# Minibinder design against a Hydrogenophaga oxygenase ferredoxin subunit

The target is the ferredoxin subunit of a non-heme iron oxygenase from Hydrogenophaga.

Target sequence: MVMKQLGPVGGFAPGTVTQVWVDDEPVAVFHLDDGRLCATSDQCTHGNGLLSDGFLCGSEIECPLHQGRFDVVTGRAVGVPCTQDVRTFALSVDDGVLWLHTQEATP

Starting minibinder: QASSYGVYSITLDADNVVTIRALGEDYRFRIKPEFRARFQRALEFMGASREDVLRALRKLKNMGLTPEEREEARDLYRLLQ

In silico complex, binder last:
């Protein structure tokens, strides 16, 4: 079980997307307005945009470079020009601390 | 553009309201007090260009906006690209 501590969950305010670095890979952490915490690769699959630079609305992140959209819960590409899904990471909260699980990728 | 004055501007008032002027309109975003200093520093490196407004919108999205304000920031971002 490989886990990386991301810090207190309070550092990831609702409605935000935050970039964190995991083993030299950028990861986007999303705190949805409904309370869910999700994580994906920060690298947009269409181009060289970063999802953490984009706008989180509902459960979708819009990449700022070409306006492609992803569902942050599933990683699915849901808006052109993005057609390839983005990798997701499992998160857990333990004693108020957010952890990222580096060995699980969801479909 | 007929005039560069007032086409784009970004200001922060004493009540932590960022006003972005673009497309002949004013768009207002209230940031939380803990982000005021960070936004003020970012303003020191911004002018009054379309690109500066886009950069400001990307910074604002994580500064405690309401869901409605985030949606407006995204929509304005789309219009200016």
């Amino acid at each position: 079980m490989v886990m990386k501590q991301l810090g207190p969950v309070g550092g990831f305010a609702p409605g935000t997307v935050t970039q964190v670095w995991v083993d030299d890979e950028p990861v986007a952490v999303f705190h949805l307005d409904d309370g869910r915490l999700c994580a994906t690769s920060d690298q947009c699959t269409h181009g060289n945009g970063l999802l953490s630079d984009g706008f989180l609305c509902g459960s979708e992140i819009e990449c700022p470079l070409h306006q492609g959209r992803f569902d942050v819960v599933t990683g699915r590409a849901v808006g052109v020009p993005c057609t390839q899904d983005v990798r997701t990471f499992a998160l857990s909260v333990d004693d108020g601390v957010l952890w990222l699980h580096t060995q699980e990728a969801t479909p | 553009q007929a005039s560069s004055y007032g086409v784009y501007s970004i200001t922060l008032d004493a009540d932590n309201v960022v006003t972005i002027r673009a497309l002949g309109e004013d768009y207002r975003f209230r940031i939380k007090p803990e982000f005021r200093a960070r936004f003020q520093r970012a303003l020191e490196f911004m002018g009054a260009s379309r690109e500066d407004v886009l950069r400001a919108l990307r910074k604002l999205k994580n500064m405690g906006l309401t869901p409605e304000e985030r949606e407006e920031a995204r929509d304005l971002y789309r219009l200016l690209q």

All structures and changes in binding described here come from computation, and none has been measured.

## Helix 3 and the target's strands

Step 1 makes the mutation E71I in the binder and is predicted to be helpful. Glu71, on helix 3, only grazes the target's Cys57, whereas Ile71 packs against it. A branched hydrocarbon probably suits this fairly nonpolar neighbour better than a carboxylate, which prefers water. E71I enters the running best.

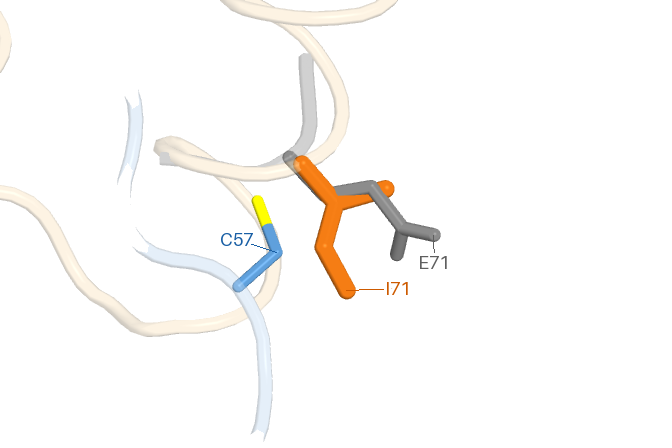
E71I beside the target's Cys57, with the old side chain in gray, the new one in orange and target residues in blue. In every panel, a dashed line is a polar contact in that particular model; the discussion ignores those that don't recur across predictions.

Step 2, R70M/Q81E, is predicted to be very harmful. The binder's Arg70 forms a salt bridge with the target's Asp33, hydrogen-bonds to the backbone of Gly15 and Leu56, and packs on Gly15. Its terminal Gln81 hydrogen-bonds to the backbone of the target's Pro64 and rests on Gln67. The variant cannot be placed reliably on the target. Methionine lacks arginine's charge and donor groups, a plausible cause, although Glu81 may contribute. Neither mutation is kept.

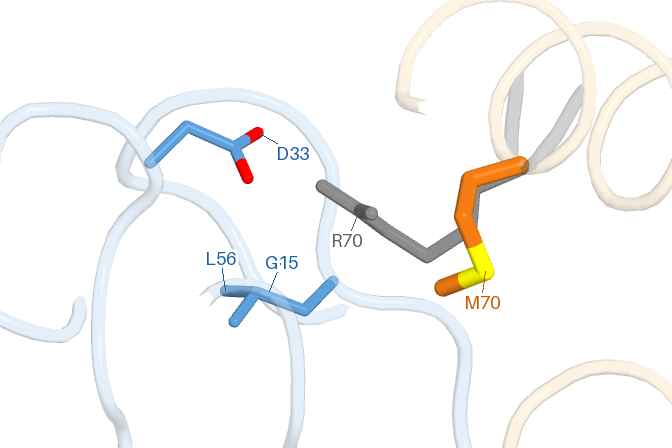
R70M laid onto the earlier pose, with the target's Gly15, Asp33 and Leu56.

In step 3, R70N/Y77L is also predicted to do severe harm, leaving the binding mode uncertain. Asparagine can donate hydrogen bonds, but it is neutral and probably too short to reach Arg70's partners. Leucine, meanwhile, removes the ring with which the binder's Tyr77 packs on the target's Phe55 and Pro64. Either loss could be responsible, and the running best stands.

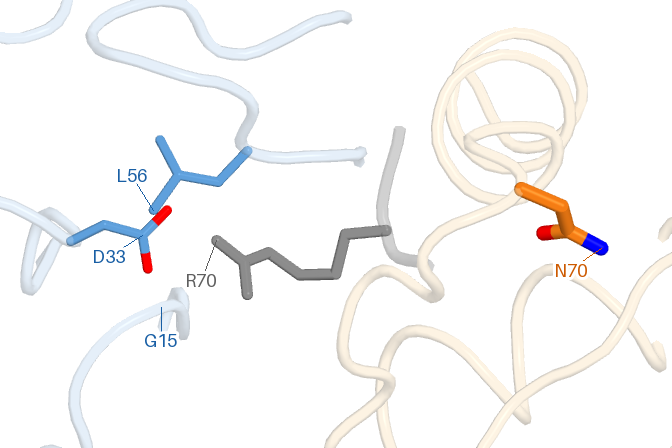
R70N superimposed on the earlier pose, near the target's Gly15, Asp33 and Leu56.

Y77D/R78Y, step 4, is predicted to be strongly harmful and is discarded. The binder's Arg78 packs on the target's Glu62 and Gln67 and forms a salt bridge with Glu62, despite lying near the positive Arg69. Tyrosine cannot supply that ion pair, and Asp77 would bring a charge to the nonpolar surface of Phe55 and Pro64. Both may help explain why no dependable pose emerges.

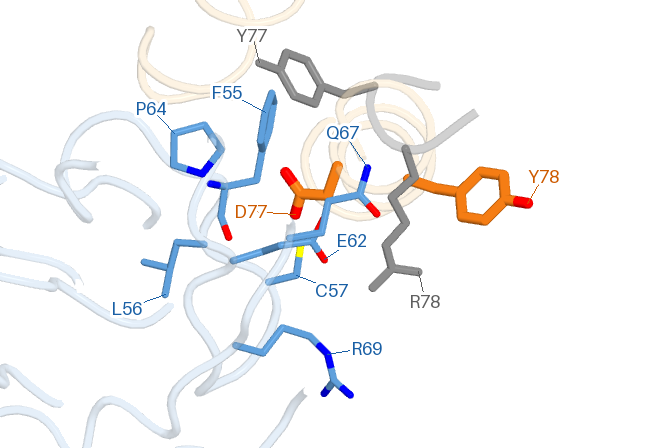
Y77D/R78Y laid onto the earlier pose, with target residues including Phe55, Glu62, Pro64, Gln67 and Arg69.

For step 5, P67Y/R78E, the prediction is again one of serious harm. The binder's Pro67 sits on helix 3 against the target's Asp33, where tyrosine would be much bulkier. Glu78 might pair with the target's Arg69, but it would also turn the attraction to Glu62 into repulsion. With no trustworthy complex to inspect, the two effects cannot be separated. The pair is dropped.

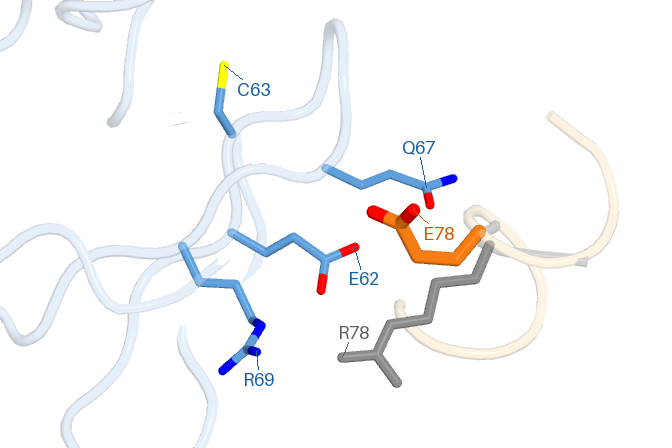
R78E placed on the earlier pose, with the target's Glu62, Cys63, Gln67 and Arg69.

Step 6 combines Y77A/R78M and is predicted to be highly harmful, with no well-defined placement of the binder. Alanine gives up most of the surface that Tyr77 offers to the target's Phe55 and Pro64. Methionine avoids the like charge near Arg69 but sacrifices the salt bridge to Glu62. Whatever relief that brings does not appear to offset the losses, and both residues revert.

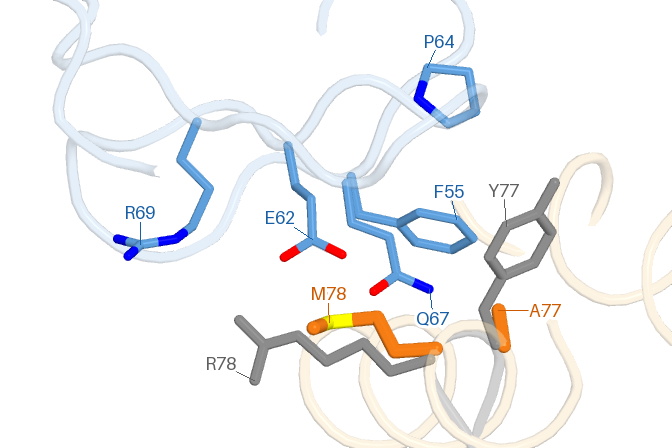
Y77A/R78M overlaid on the earlier pose, with the target's Phe55, Glu62, Pro64, Gln67 and Arg69.

R74H alone makes up step 7, and it is predicted to be very harmful. The binder's Arg74 lies across the target's Phe55, Cys57 and Glu62, and with histidine there the model no longer settles on a pose. Arginine's long chain probably matters for spanning this patch, and its charge may complement Glu62. Histidine is shorter and mostly neutral. Arg74 stays.

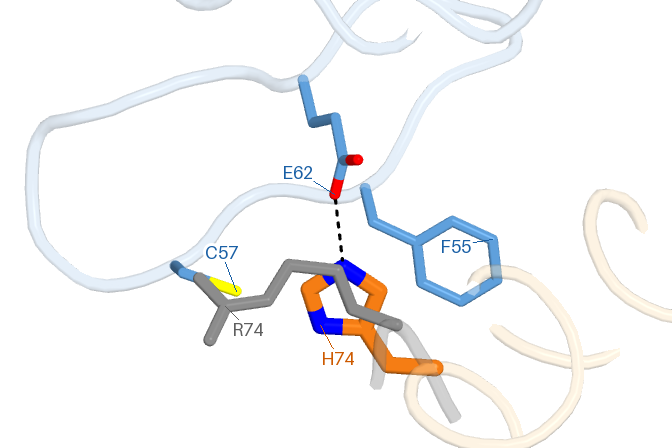
R74H with the target's Phe55, Cys57 and Glu62.

Step 8, G6T/Y77W, is predicted to cause major harm and is set aside. The binder's Gly6 lies in a loop without lasting target contact, while Tyr77 covers the target's Phe55 and Pro64. The variant's orientation is unresolved even though position 77 remains aromatic. This suggests that the site needs tyrosine's particular size and shape, but an effect of Thr6 on the binder's backbone cannot be excluded.

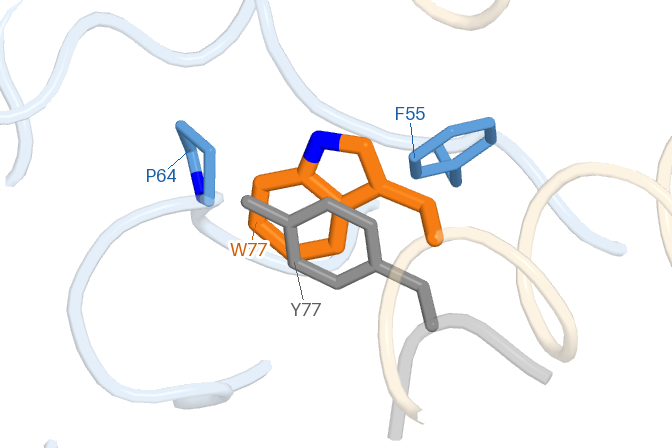
Y77W next to the target's Phe55 and Pro64.

## The C-terminus and the region around Phe55

Step 9, K32R/Q81V, is predicted to be helpful. Neither lysine nor arginine at the binder's loop position 32 makes steady contact with the target. Val81 gives up glutamine's hydrogen bond to the backbone of the target's Pro64 and only brushes Gln67. That bond is therefore dispensable in the model, but the contacts do not explain the gain or show which mutation provides it. Both join the running best.

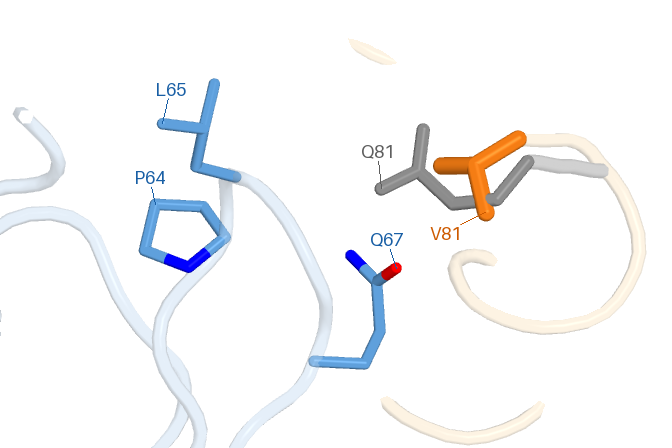
Q81V with the target's Pro64, Leu65 and Gln67.

L57I/R70K, in step 10, is predicted to be severely harmful and yields no credible docked arrangement. The binder's Leu57, on helix 2, has only slight contact with the target's Phe55. Lys70 preserves the positive charge, but lacks the broad guanidinium group that lets arginine engage the target's Asp33 and nearby backbone together. Charge alone may thus be insufficient, although Ile57 could also disturb its helix. The running best is unchanged.

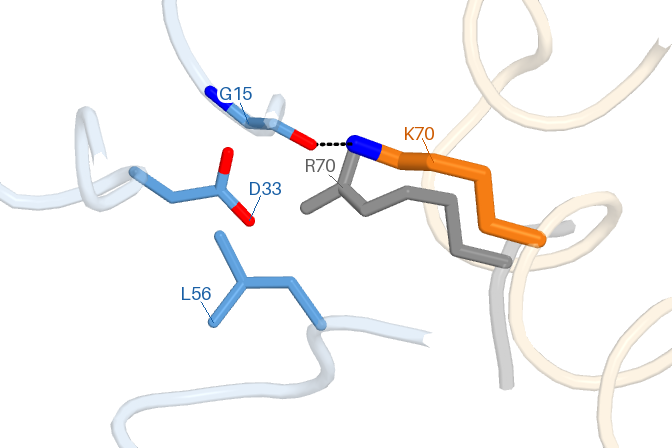
R70K with the target's Gly15, Asp33 and Leu56.

Step 11 introduces S4P/L54R, which is predicted to be strongly harmful. Neither binder position, 4 in a loop or 54 on helix 2, touches the target consistently before or after. Elsewhere, Arg78 loses its packing on the target's Glu62. The mutations may alter the binder's own structure and shift the interface indirectly, though the contacts leave the cause unclear. Neither is carried forward.

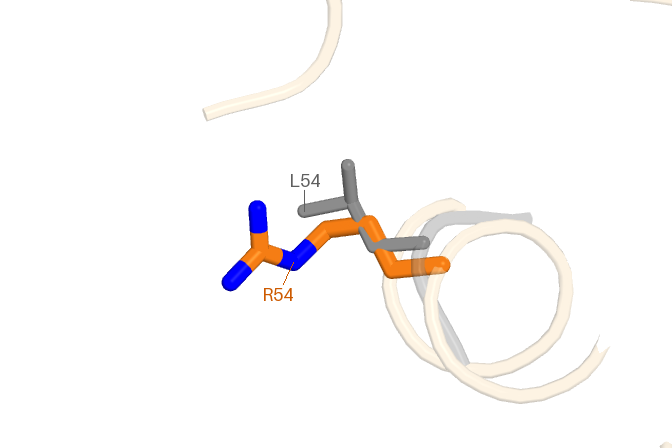
L54R, with no target residue close enough to be drawn.

Step 12 is the single mutation R74E, and the predicted harm is large. Arg74's packing on the target's Phe55, Cys57 and Glu62 gives way to an uncertain pose. Glutamate is shorter and would put a negative charge beside Glu62. Together with R74H, this points to a need for arginine's reach, its charge or both, so Arg74 is retained.

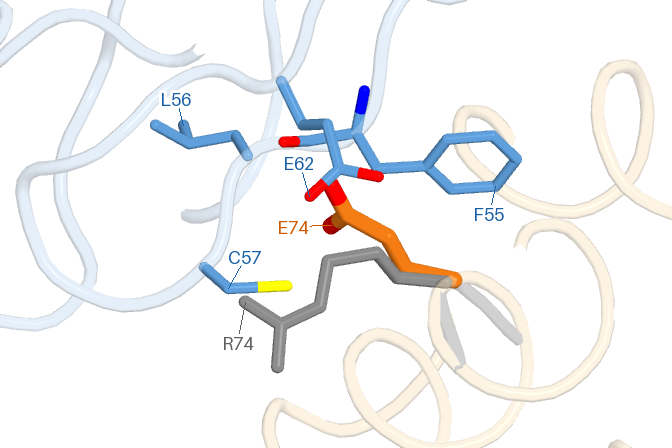
R74E laid onto the earlier pose, with the target's Phe55, Leu56, Cys57 and Glu62.

## The binder's scaffold behind the interface

F35Y/M46F is predicted to be helpful in step 13, and both mutations pass into the running best. The binder's position 35, on helix 1, gains a hydroxyl, and loop position 46 gains an aromatic ring. Neither has steady target contact in either design. Better packing within the binder is one possibility, but the interface offers no explanation and neither mutation is tested alone.

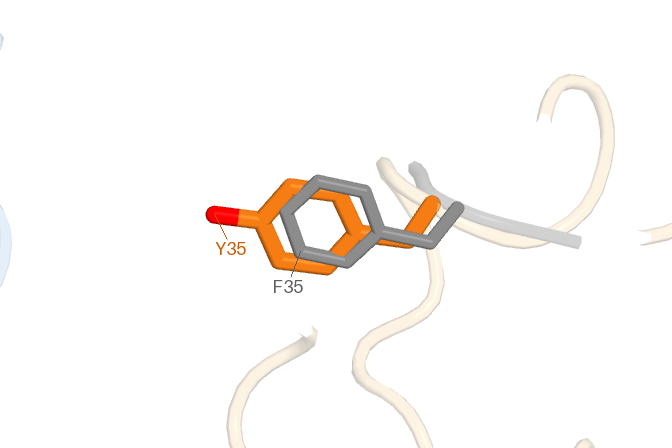
F35Y, with no target residue near enough to show.

Step 14, L60V, is likewise predicted to be helpful and is kept. Neither leucine nor the smaller valine at this helix 2 position contacts the target steadily, and the nearby binder residue Arg58 stops packing on the target's Phe55. The helix may settle a little differently, although that lost contact does not itself account for a gain.

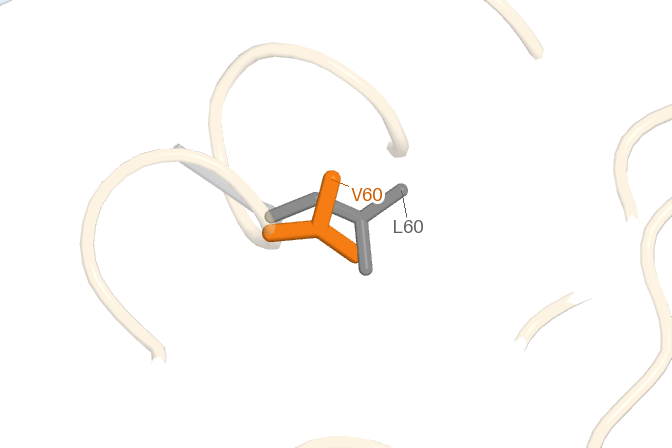
L60V, with no target residue within drawing range.

## Contacts with the target's backbone

In step 15, K61L/R70L is predicted to be very harmful. The binder's Lys61, on helix 2, hydrogen-bonds to the backbone of the target's Ser52 and Gly54 and packs along Asp53, Gly54 and Phe55. Arg70 here still pairs with Asp33, packs on Gly15 and bonds to the backbone of Leu56. Leucine side chains can make none of these polar interactions, which may be why the variant has no reliable pose. It is not adopted.

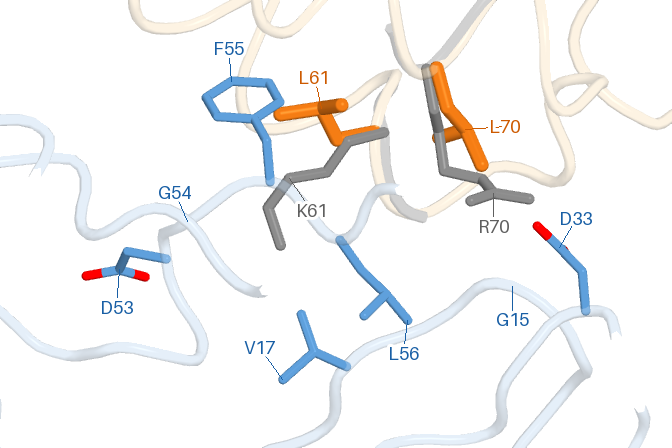
K61L/R70L laid onto the earlier pose, with target residues including Gly15, Asp33, Asp53, Gly54, Phe55 and Leu56.

Step 16, K61F/R74N, is predicted to be highly harmful, and the binder's placement again becomes doubtful. Phe61 offers a ring near the target's Phe55 but no side-chain donor for the backbone of Ser52 and Gly54. Asn74 is short and neutral, unlike the arginine spanning Phe55, Cys57 and Glu62. Because other replacements of Arg74 are damaging by themselves, the share due to K61F is unknown. Both are rejected.

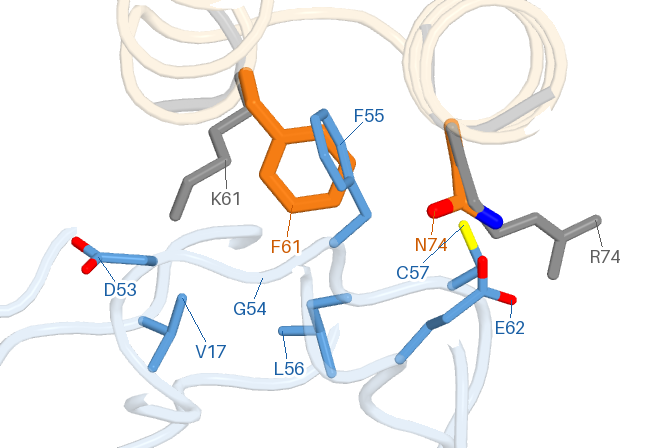
K61F/R74N overlaid on the earlier pose, with target residues including Asp53, Gly54, Phe55, Cys57 and Glu62.

## What the target asks of a binder

The best design overall is the running best from step 14, carrying K32R/F35Y/M46F/L60V/E71I/Q81V. It is predicted to bind far better than the starting minibinder, and its interface is modelled with confidence.

Final sequence: QASSYGVYSITLDADNVVTIRALGEDYRFRIRPEYRARFQRALEFFGASREDVLRALRKVKNMGLTPEERIEARDLYRLLV

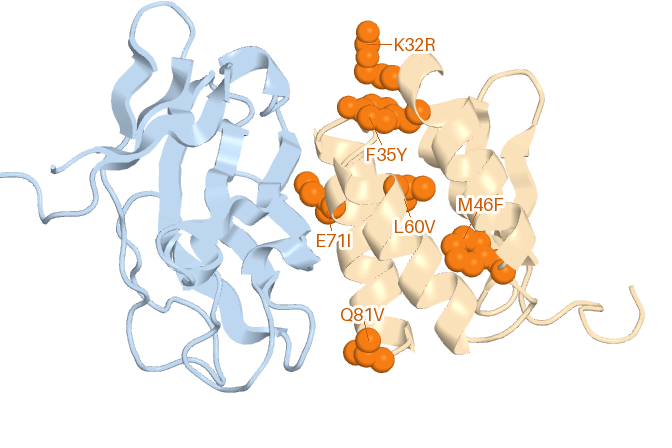
The final complex, with the target in pale blue, the binder in pale orange and side chains that differ from the start as orange spheres.

The predictions favor a binder that surrounds the target's Phe55, here with Leu57 and Lys61 from helix 2 and Ala73, Arg74 and Tyr77 from helix 3. Tyr77 also covers the target's Pro64, and a nonpolar side chain at binder position 71 suits Cys57. The binder's Asn62, which meets Thr16 and the backbone of Val17, and Pro67, which rests on Asp33, extend the contact.

Around this patch, the models favor long, positive side chains: Lys61 for the backbone of the target's Ser52 and Gly54, Arg70 for Asp33 and the backbone of Leu56, and Arg74 and Arg78 beside Glu62. The evidence is most direct for Arg74, since binder positions 61, 70, 77 and 78 change only alongside other mutations.

On these predictions, avoid shortening or neutralizing those basic residues, placing acidic side chains near the target's Glu62, or resizing Tyr77. The binder's C-terminal hydrogen bond can be given up. Positions away from the target deserve both exploration and care, because mutations there produce predicted gains as well as a large predicted loss.